Mutating an antibody Fv against a PepSY domain-containing protein

Target, a PepSY domain-containing protein from Algoriphagus: MKTSIKLFTLILFTFLMACSSTDAEDPLDVFREIAYNSLTATEKSSLIGDWKEAEVGSWVDGYYLVSFATKDDSTLGPIRVVVDPVRGVVIEKLPRF

Starting antibody Fv: VH: EVQLVESGGGLVQPGGSLRLSCAASGFTDDYIWTHWVRQAPGKGLEWVARIRPDLDIINYADSVKGRFTISADTSKNTAYLQMNSLRAEDTAVYYCARPKGGYSSYLLDYWGQGTLVTVSS VL: DIQMTQSPSSLSASVGDRVTITCRASQDIDYLLAWYQQKPGKAPKLLIYSASSLQSGVPSRFSGSGSGTDFTLTISSLQPEDFATYYCQQLFGTHRTFGQGTKVEIK

Predicted starting complex, target first:
């Protein structure tokens, strides 16, 4: 079976995260911060780890998908935020499970 | 408590224009997508357009692009659909719909009762 | 645009029957699919989101499955209030296209 586009995107995202595991000089941190700042206080309190640990991957229409691990991932999945890198804004959040 | 009310439907001739309104009440979030979805008599649902007014982000279905214009007046909590160059195939009940907000900004949780547009000579 | 094809277009069933409706996307849409129920003269009602997650207040006899291109809505034991038209909607692209609908009628 062919691997879905989403699976390839996730694999590439994981690889990019591994390559950019350094501090505030990671070029993807701007998108992590944009997504993080869109979260509610409740959402922020549910995160596991620092916002700089969020995974960043490609999305449709040239957007990026920023994924935050949470305490509730086993039931609700991660918080996933769609960012427009050209405008520098959050477009929408994906539904959780 | 949460309501969406469409208005502005009616009878119009082909090539004519009509403006629909979607008045929202009871919503607490400032940046909520508003969608238009239509349903021709006896037919299925067809997504038409969406707007997020705080970011001025707009998307249209190919079937209406260039003829319809979605807009919003956030001070009135109202979205609009300006329909120009109307055709018989635009005859439908037009619904507006909105997500609940929060994590699920993708979903169409709330719907109005619809307004009928009839395009006929 | 992503095309959504539902089948069957209509079916007849009796109360208590297990009903299965399918929806096929023209491309991989991951899990980003919703199911709606619509009764005559009424606005649609959201039943299932994220392919398999039940909306609050929806009876547990409704379930959804699938990912990628092939999705299924199942009603495990049809009730009188379930006679309606069901629509899938893809949520992957910005053009949030619907399937053509499946009408569930009483036999």
């Amino acid at each position: 079976m062919k691997t879905s586009i989403k699976l390839f995107t996730l694999i590439l995202f994981t690889f990019l995260m591994a390559c950019s595991s350094t501090d505030a000089e990671d070029p993807l941190d701007v998108f992590r911060e944009i997504a993080y700042n869109s979260l509610t206080a409740t959402e922020k309190s549910s995160l596991i780890g620092d916002w700089k640990e969020a995974e960043v991957g490609s999305w449709v229409d040239g957007y990026y998908l920023v994924s935050f691990a949470t305490k509730d991932d086993s039931t609700l999945g991660p918080i996933r935020v769609v960012v427009d890198p050209v405008r520098g804004v959050v477009i929408e959040k994906l539904p959780r499970f | 408590e949460v309501q969406l009310v469409e208005s502005g439907g009616g009878l119009v001739q082909p090539g004519g224009s009509l403006r629909l309104s979607c008045a929202a009440s009871g919503f607490t979030d400032d940046y909520i997508w508003t969608h238009w979805v239509r349903q021709a008599p006896g037919k299925g649902l067809e997504w038409v357009a969406r707007i997020r007014p705080d970011l001025d982000i707009i998307n249209y279905a190919d079937s209406v692009k260039g003829r319809f214009t979605i807009s919003a007046d956030t001070s009135k909590n109202t979205a609009y659909l300006q329909m120009n160059s109307l055709r018989a195939e635009d005859t439908a009940v037009y619904y507006c719909a909105r997500p609940k907000g929060g994590y699920s900004s993708y979903l169409l949780d709330y719907w109005g009762q619809g307004t009928l547009v009839t395009v006929s000579s | 645009d992503i095309q959504m094809t539902q089948s069957p277009s209509s079916l007849s069933a009796s109360v208590g029957d297990r009903v299965t409706i399918t929806c096929r996307a023209s491309q991989d849409i991951d899990y980003l699919l919703a199911w709606y129920q619509q009764k005559p003269g009424k606005a649609p009602k959201l039943l299932i989101y994220s392919a398999s997650s039940l909306q609050s207040g929806v009876p547990s006899r409704f379930s959804g499955s699938g990912s990628g291109t092939d999705f299924t809505l199942t009603i495990s034991s049809l009730q009188p209030e379930d006679f309606a038209t069901y629509y899938c909607q893809q949520l992957f692209g910005t053009h949030r296209t619907f399937g053509q609908g499946t009408k569930v009628e009483i036999k």

The site centres on the target's stretch from Val89 to Phe97, a strand running into a loop, together with Trp59, Val60, Arg80 and Arg87. Antibody residues carry H: or L: for the heavy or light chain, numbered sequentially along each, and target residues have no prefix. At the start, the heavy chain lies along the strand, the light chain covers Trp59, Arg80 and Phe97, and H:Arg50 and L:Arg96 form salt bridges with Glu92.

Every structure and binding effect described here is computed rather than measured. Each candidate is made from and compared with the baseline, the best design up to that point.

1. Q: What happens when H:p.Arg52Leu and H:p.Tyr106Val are made together? A: Predicted binding is improved, and both mutations enter the baseline. In CDR-H2, H:Arg52 hydrogen-bonds to the backbone of Val90 and Ile91, whereas leucine only grazes Ile91. In CDR-H3, H:Tyr106 lies along Glu92 to Pro95, and valine retains Glu92 and Pro95. Smaller nonpolar side chains may fit more easily, but the reduced contacts do not explain the gain, and neither mutation can be credited alone.

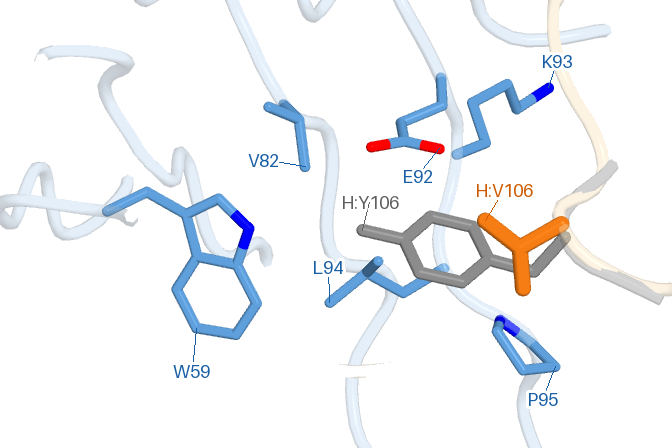
H:p.Tyr106Val near Trp59, Val82 and Glu92 to Pro95, with the old side chain gray, the new one orange and target residues blue. Throughout, dashed lines are the polar contacts of just the one model drawn; the text goes by what most predictions agree on, which may be fewer bonds.

2. Q: How does the pair L:p.Tyr49Met and L:p.Phe92Trp fare? A: It comes out behind in the prediction and is dropped. The framework residue L:Tyr49 brushes Pro95, Arg96 and Phe97, and methionine no longer reaches Phe97. In CDR-L3, L:Phe92 rests against Trp59 and Val60, but the larger tryptophan keeps only Trp59. Either loss of nonpolar contact could be responsible.

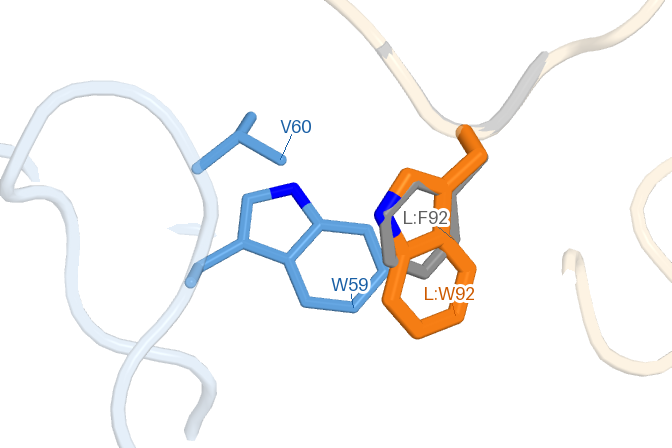
L:p.Phe92Trp beside Trp59 and Val60.

3. Q: What does L:p.Leu32His do in CDR-L1? A: It brings a large predicted loss, so leucine stays. L:Leu32 nestles against Trp59, Leu94 and Pro95, a hydrophobic patch that plausibly suits a polar ring poorly. With histidine, the antibody cannot be placed reliably on the target, so its new contacts are unknown.

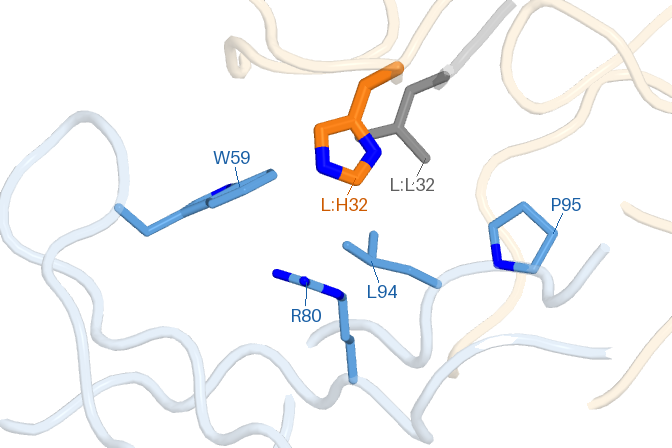
L:p.Leu32His with Trp59, Arg80, Leu94 and Pro95.

4. Q: What follows from H:p.Tyr103Glu in CDR-H3? A: This candidate is predicted to improve binding and becomes the baseline. H:Tyr103 lies against Ser38, Val90 and Lys93. Glutamate instead sits against Glu43, a pairing of like charges that would normally be unfavorable. Meanwhile, the H:Gly102 backbone gains a hydrogen bond to Lys93, H:Ser104 meets Pro95 and H:Ser105 meets Glu92. The benefit may therefore come from the loop resettling along the strand.

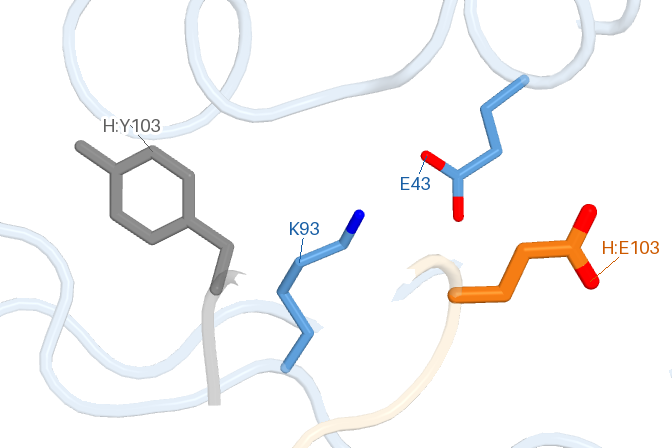
H:p.Tyr103Glu with Glu43 and Lys93, the old binder overlaid on the new pose.

5. Q: What is the effect of H:p.Leu52Trp? A: Predicted binding is reduced, and the baseline stands. H:Leu52 only skims Val90 and Ile91, while tryptophan makes fuller contact with Ile91. However, H:Ser105 loses Glu92 and H:Val106 loses Leu94, suggesting that this local gain comes at the expense of the fit of CDR-H3.

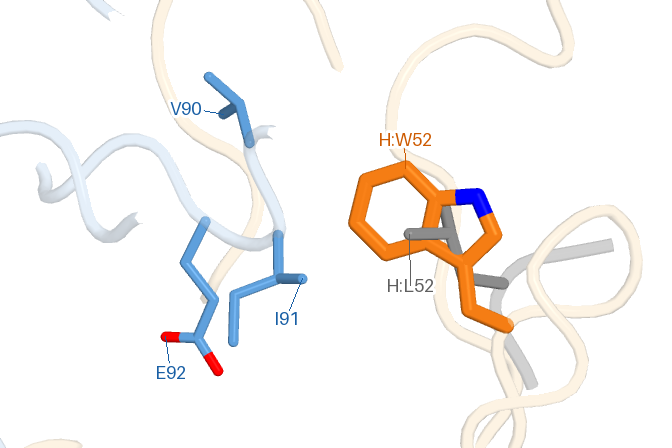
H:p.Leu52Trp next to Val90, Ile91 and Glu92.

6. Q: How does CDR-H3 respond to H:p.Leu107Pro? A: The candidate falls far behind in the prediction and is discarded. H:Leu107 leans on Pro95, whereas proline has no lasting contact with the target. The backbone hydrogen bonds from H:Gly102 and H:Ser105 to Lys93 also disappear, as does the contact of H:Ser105 with Glu92. Proline restricts the backbone, so it probably reshapes the loop as well as removing a hydrophobic contact.

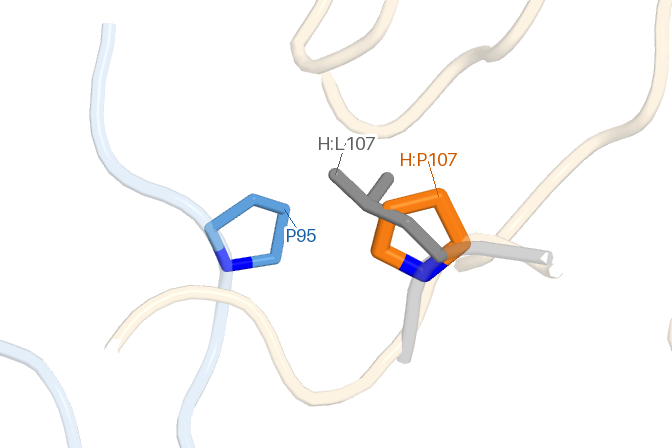
H:p.Leu107Pro near Pro95.

7. Q: What does L:p.Leu32Arg do? A: It is predicted to impair binding severely and is not kept. Leucine covers Trp59 and Pro95 in this baseline, and arginine, like histidine, leaves the complex without a dependable model. Both results suggest that this patch needs a nonpolar side chain of about leucine's size.

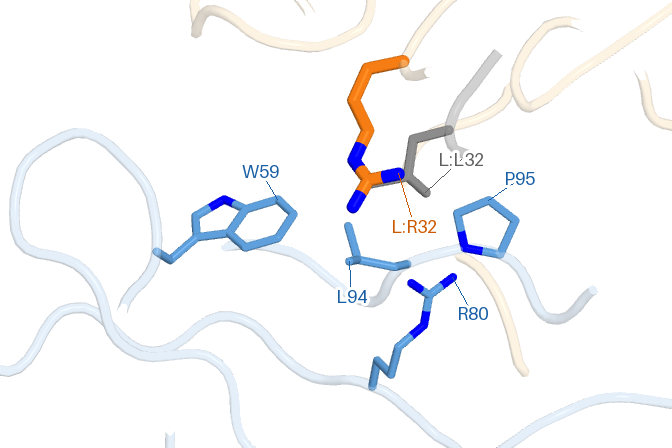
L:p.Leu32Arg with Trp59, Arg80, Leu94 and Pro95.

8. Q: How do H:p.Trp33Ala and H:p.Glu103Arg act together? A: The result is a large predicted loss, and neither is retained. In CDR-H1, H:Trp33 presses against Ile91 and hydrogen-bonds to its backbone, and alanine does neither. Arginine at H:103 removes the like-charge pairing with Glu43 but only brushes Leu94. H:Gly102 loses its bond to Lys93, and H:Val106 loses Leu94. New contacts from H:Leu52 and H:Ile57 to Ile91, and from L:Phe92 to Trp59, evidently do not compensate. The missing tryptophan is a plausible cause, but its effect is not isolated.

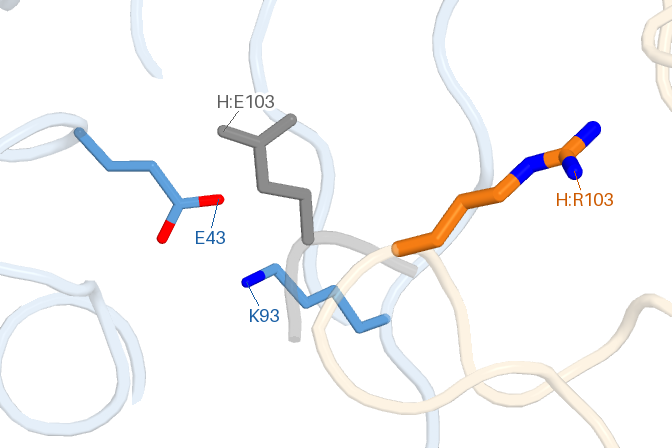
H:p.Glu103Arg with Glu43 and Lys93.

9. Q: What comes of L:p.Ser50Gly in CDR-L2? A: Predicted binding is sharply reduced, so serine remains. L:Ser50 hydrogen-bonds to the backbone of the target's Arg96 and sits against Phe97, and glycine keeps neither interaction. L:Tyr49 gains contact with Pro95, but CDR-H3 loses contacts with Glu43, Glu92 and Leu94. The small polar side chain seems to help position the target's loop, with effects reaching the heavy chain.

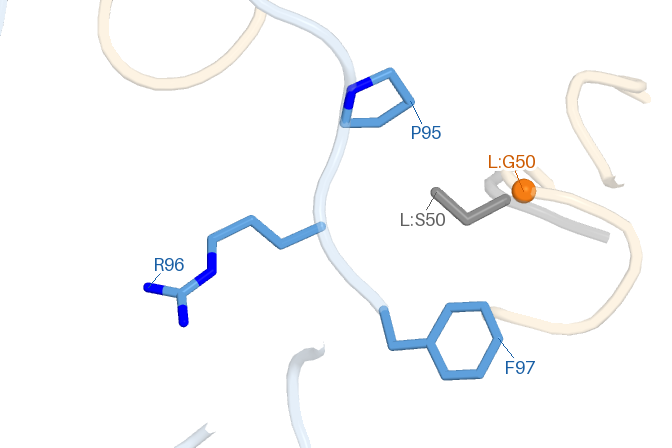
L:p.Ser50Gly beside the target's Pro95, Arg96 and Phe97.

10. Q: Where does H:p.Leu52Ile leave the design? A: It comes out behind in the prediction, and leucine is kept. Leucine's light touch on Val90 and Ile91 gives way to no persistent contact. H:Ser105 gains a hydrogen bond to Glu92, but H:Trp33 loses its bond to Ile91, H:Leu55 leaves Val89 and H:Ile57 leaves Arg87. As with tryptophan, the side chain's shape may matter mainly through how other residues settle.

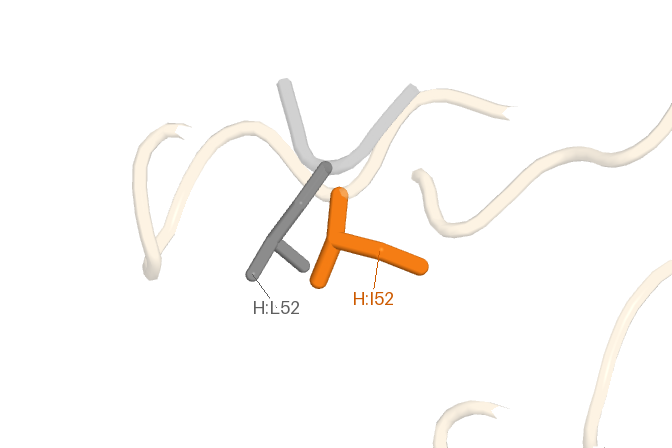
H:p.Leu52Ile, the old binder overlaid on the new pose, with no target residue close enough to draw.

11. Q: What does L:p.Phe92Leu do? A: Predicted binding is essentially unchanged, and the baseline keeps phenylalanine. Leucine covers Trp59 and Val60 as the ring does, although L:Leu32 loses contact with Pro95. Hydrophobic coverage of this pair appears sufficient, with no need for an aromatic ring.

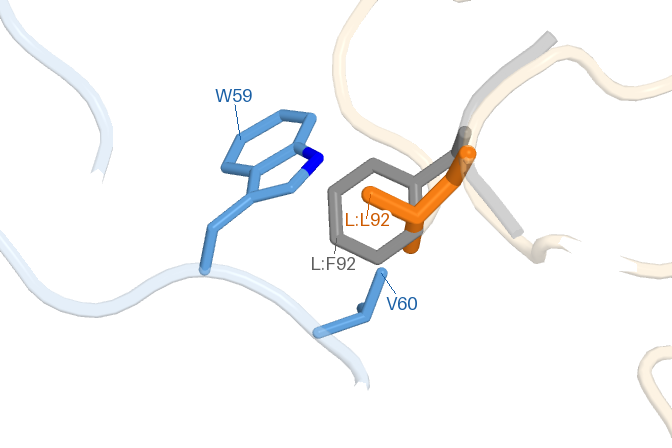
L:p.Phe92Leu beside Trp59 and Val60.

12. Q: How does H:p.Ser104Pro fare in CDR-H3? A: It comes out about level in the prediction and is not carried forward. H:Ser104 hydrogen-bonds to the Lys93 backbone and touches Pro95. Proline lies against Ile91 and Glu92 and bonds to Lys93 backbone to backbone. H:Glu103 trades its Glu43 contact for a salt bridge with Lys93, while H:Gly102 loses its bond to Lys93 and H:Ser105 leaves Glu92. These gains and losses apparently cancel.

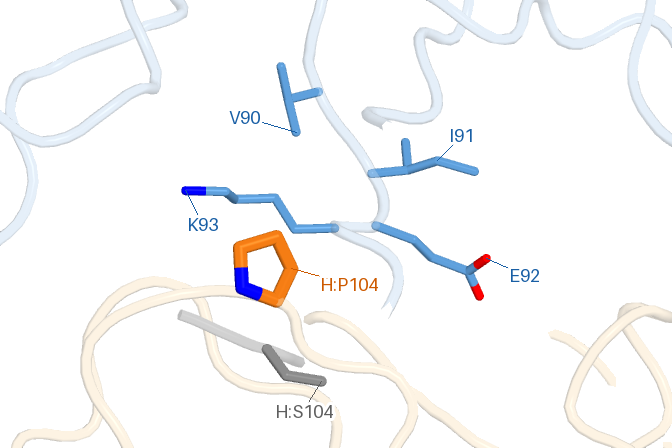
H:p.Ser104Pro along Val90 to Lys93, the old binder overlaid on the new pose.

13. Q: What happens with H:p.Ser104Arg? A: There is a predicted gain, and arginine joins the baseline. In place of serine's contacts with Lys93 and Pro95, arginine stretches along Val90, Ile91 and Glu92, hydrogen-bonds to the Val90 backbone and pairs its own backbone with that of Lys93. H:Trp33 gains contact with Glu92, and H:Glu103 is no longer next to Glu43, though H:Gly102 loses its bond to Lys93. Proline shares several of these changes, so arginine's advantage may lie in reaching Val90.

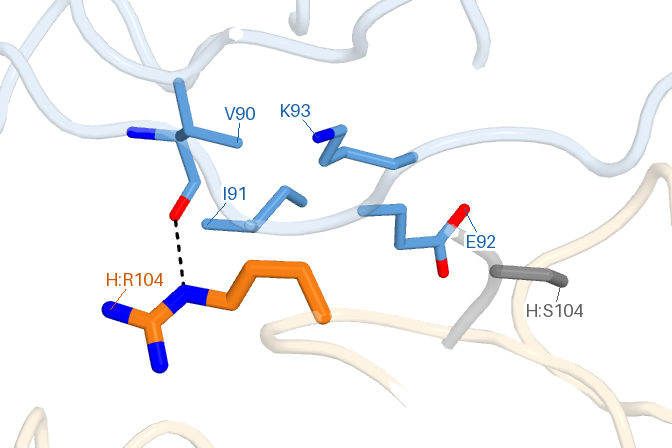
H:p.Ser104Arg along Val90 to Lys93, the old binder overlaid on the new pose.

14. Q: What if H:p.Leu52Arg and H:p.Val106Tyr restore the starting residues? A: Together they are predicted to impair binding greatly, and the baseline holds. Where leucine grazes Ile91, H:Arg52 again bonds to the backbone of Val90 and Ile91. H:Tyr106 extends valine's contacts to Val82, Lys93 and Leu94 and hydrogen-bonds to Trp59. H:Ser105 and L:Tyr31 also gain hydrogen bonds. Yet H:Arg104 loses its hold on Val90 and Ile91. The two arginines may compete for the same stretch of backbone, although the tyrosine could also contribute to the loss.

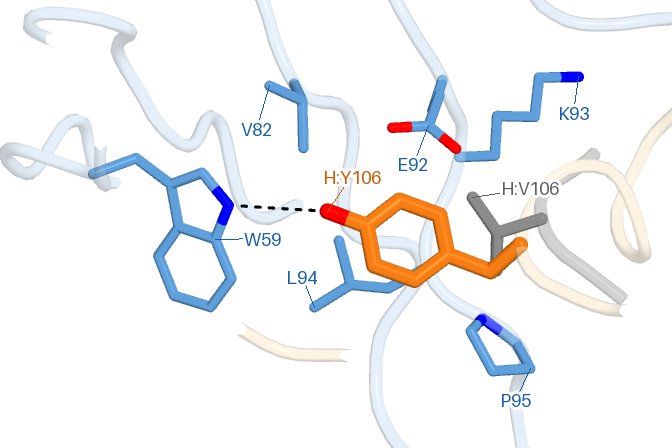
H:p.Val106Tyr near Trp59, Val82 and Glu92 to Pro95.

15. Q: What is the effect of L:p.Tyr31Leu in CDR-L1? A: Predicted binding is greatly reduced, so tyrosine stays. L:Tyr31 hydrogen-bonds to Arg80 and lies against both Arg80 and Phe97, whereas leucine keeps only Phe97. L:Ser50 and L:Ser53 lose their contacts with Phe97, while L:Tyr49 gains Pro95. A ring bearing a hydroxyl seems well suited to spanning a charged residue and an aromatic one.

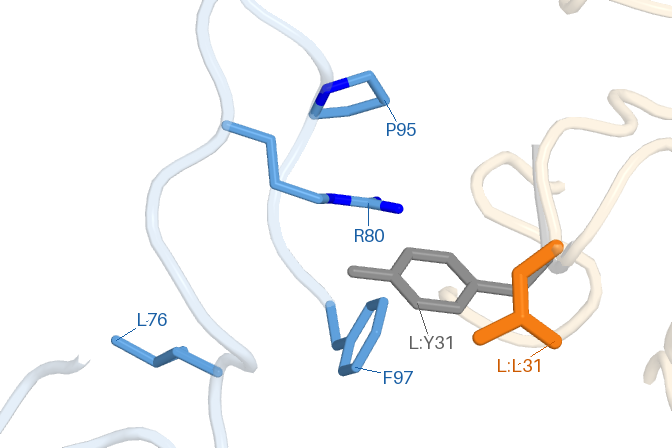
L:p.Tyr31Leu among Leu76, Arg80, Pro95 and Phe97.

The best design overall is candidate 13, which carries H:p.Arg52Leu, H:p.Tyr103Glu, H:p.Ser104Arg and H:p.Tyr106Val. It comes out far ahead of the start in the prediction, and its interface is modelled with confidence.

Final antibody Fv: VH: EVQLVESGGGLVQPGGSLRLSCAASGFTDDYIWTHWVRQAPGKGLEWVARILPDLDIINYADSVKGRFTISADTSKNTAYLQMNSLRAEDTAVYYCARPKGGERSVLLDYWGQGTLVTVSS VL: DIQMTQSPSSLSASVGDRVTITCRASQDIDYLLAWYQQKPGKAPKLLIYSASSLQSGVPSRFSGSGSGTDFTLTISSLQPEDFATYYCQQLFGTHRTFGQGTKVEIK

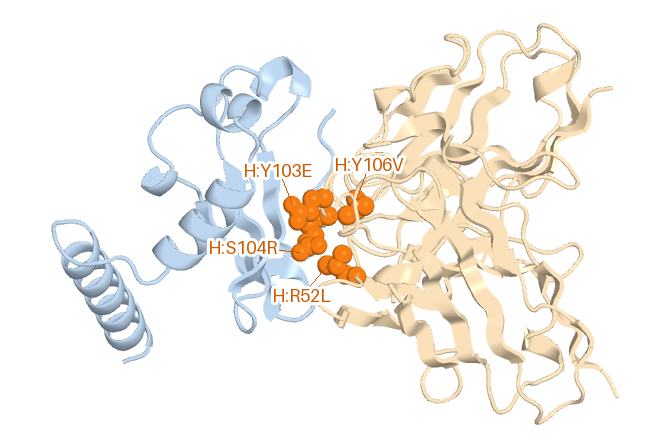
The final complex, with the target pale blue, the binder pale orange and side chains that differ from the start as orange spheres.

What does this target want from a binder? Along Val90 to Lys93, the predictions favor backbone hydrogen bonding combined with side-chain packing, supplied by H:Trp33 and the long H:Arg104. They prefer leucine at H:52 to tryptophan or isoleucine, glutamate at H:103 to tyrosine, and the H:Leu52 and H:Val106 pair to arginine and tyrosine. Salt bridges from H:Arg50 and L:Arg96 to Glu92, and from L:Asp30 to Arg80, complete the charge pairing, though no candidate tests them.

On the hydrophobic surface of Trp59, Val60, Leu94 and Pro95, the predictions favor leucine at L:32 and H:107 and either phenylalanine or leucine at L:92. Around Arg80, Arg96 and Phe97, they favor the hydroxyl-bearing L:Tyr31 and L:Ser50. They disfavor polar or charged residues at L:32, proline at H:107, removal of those hydroxyl-bearing side chains, and added contacts that come at the cost of CDR-H3's fit along the strand.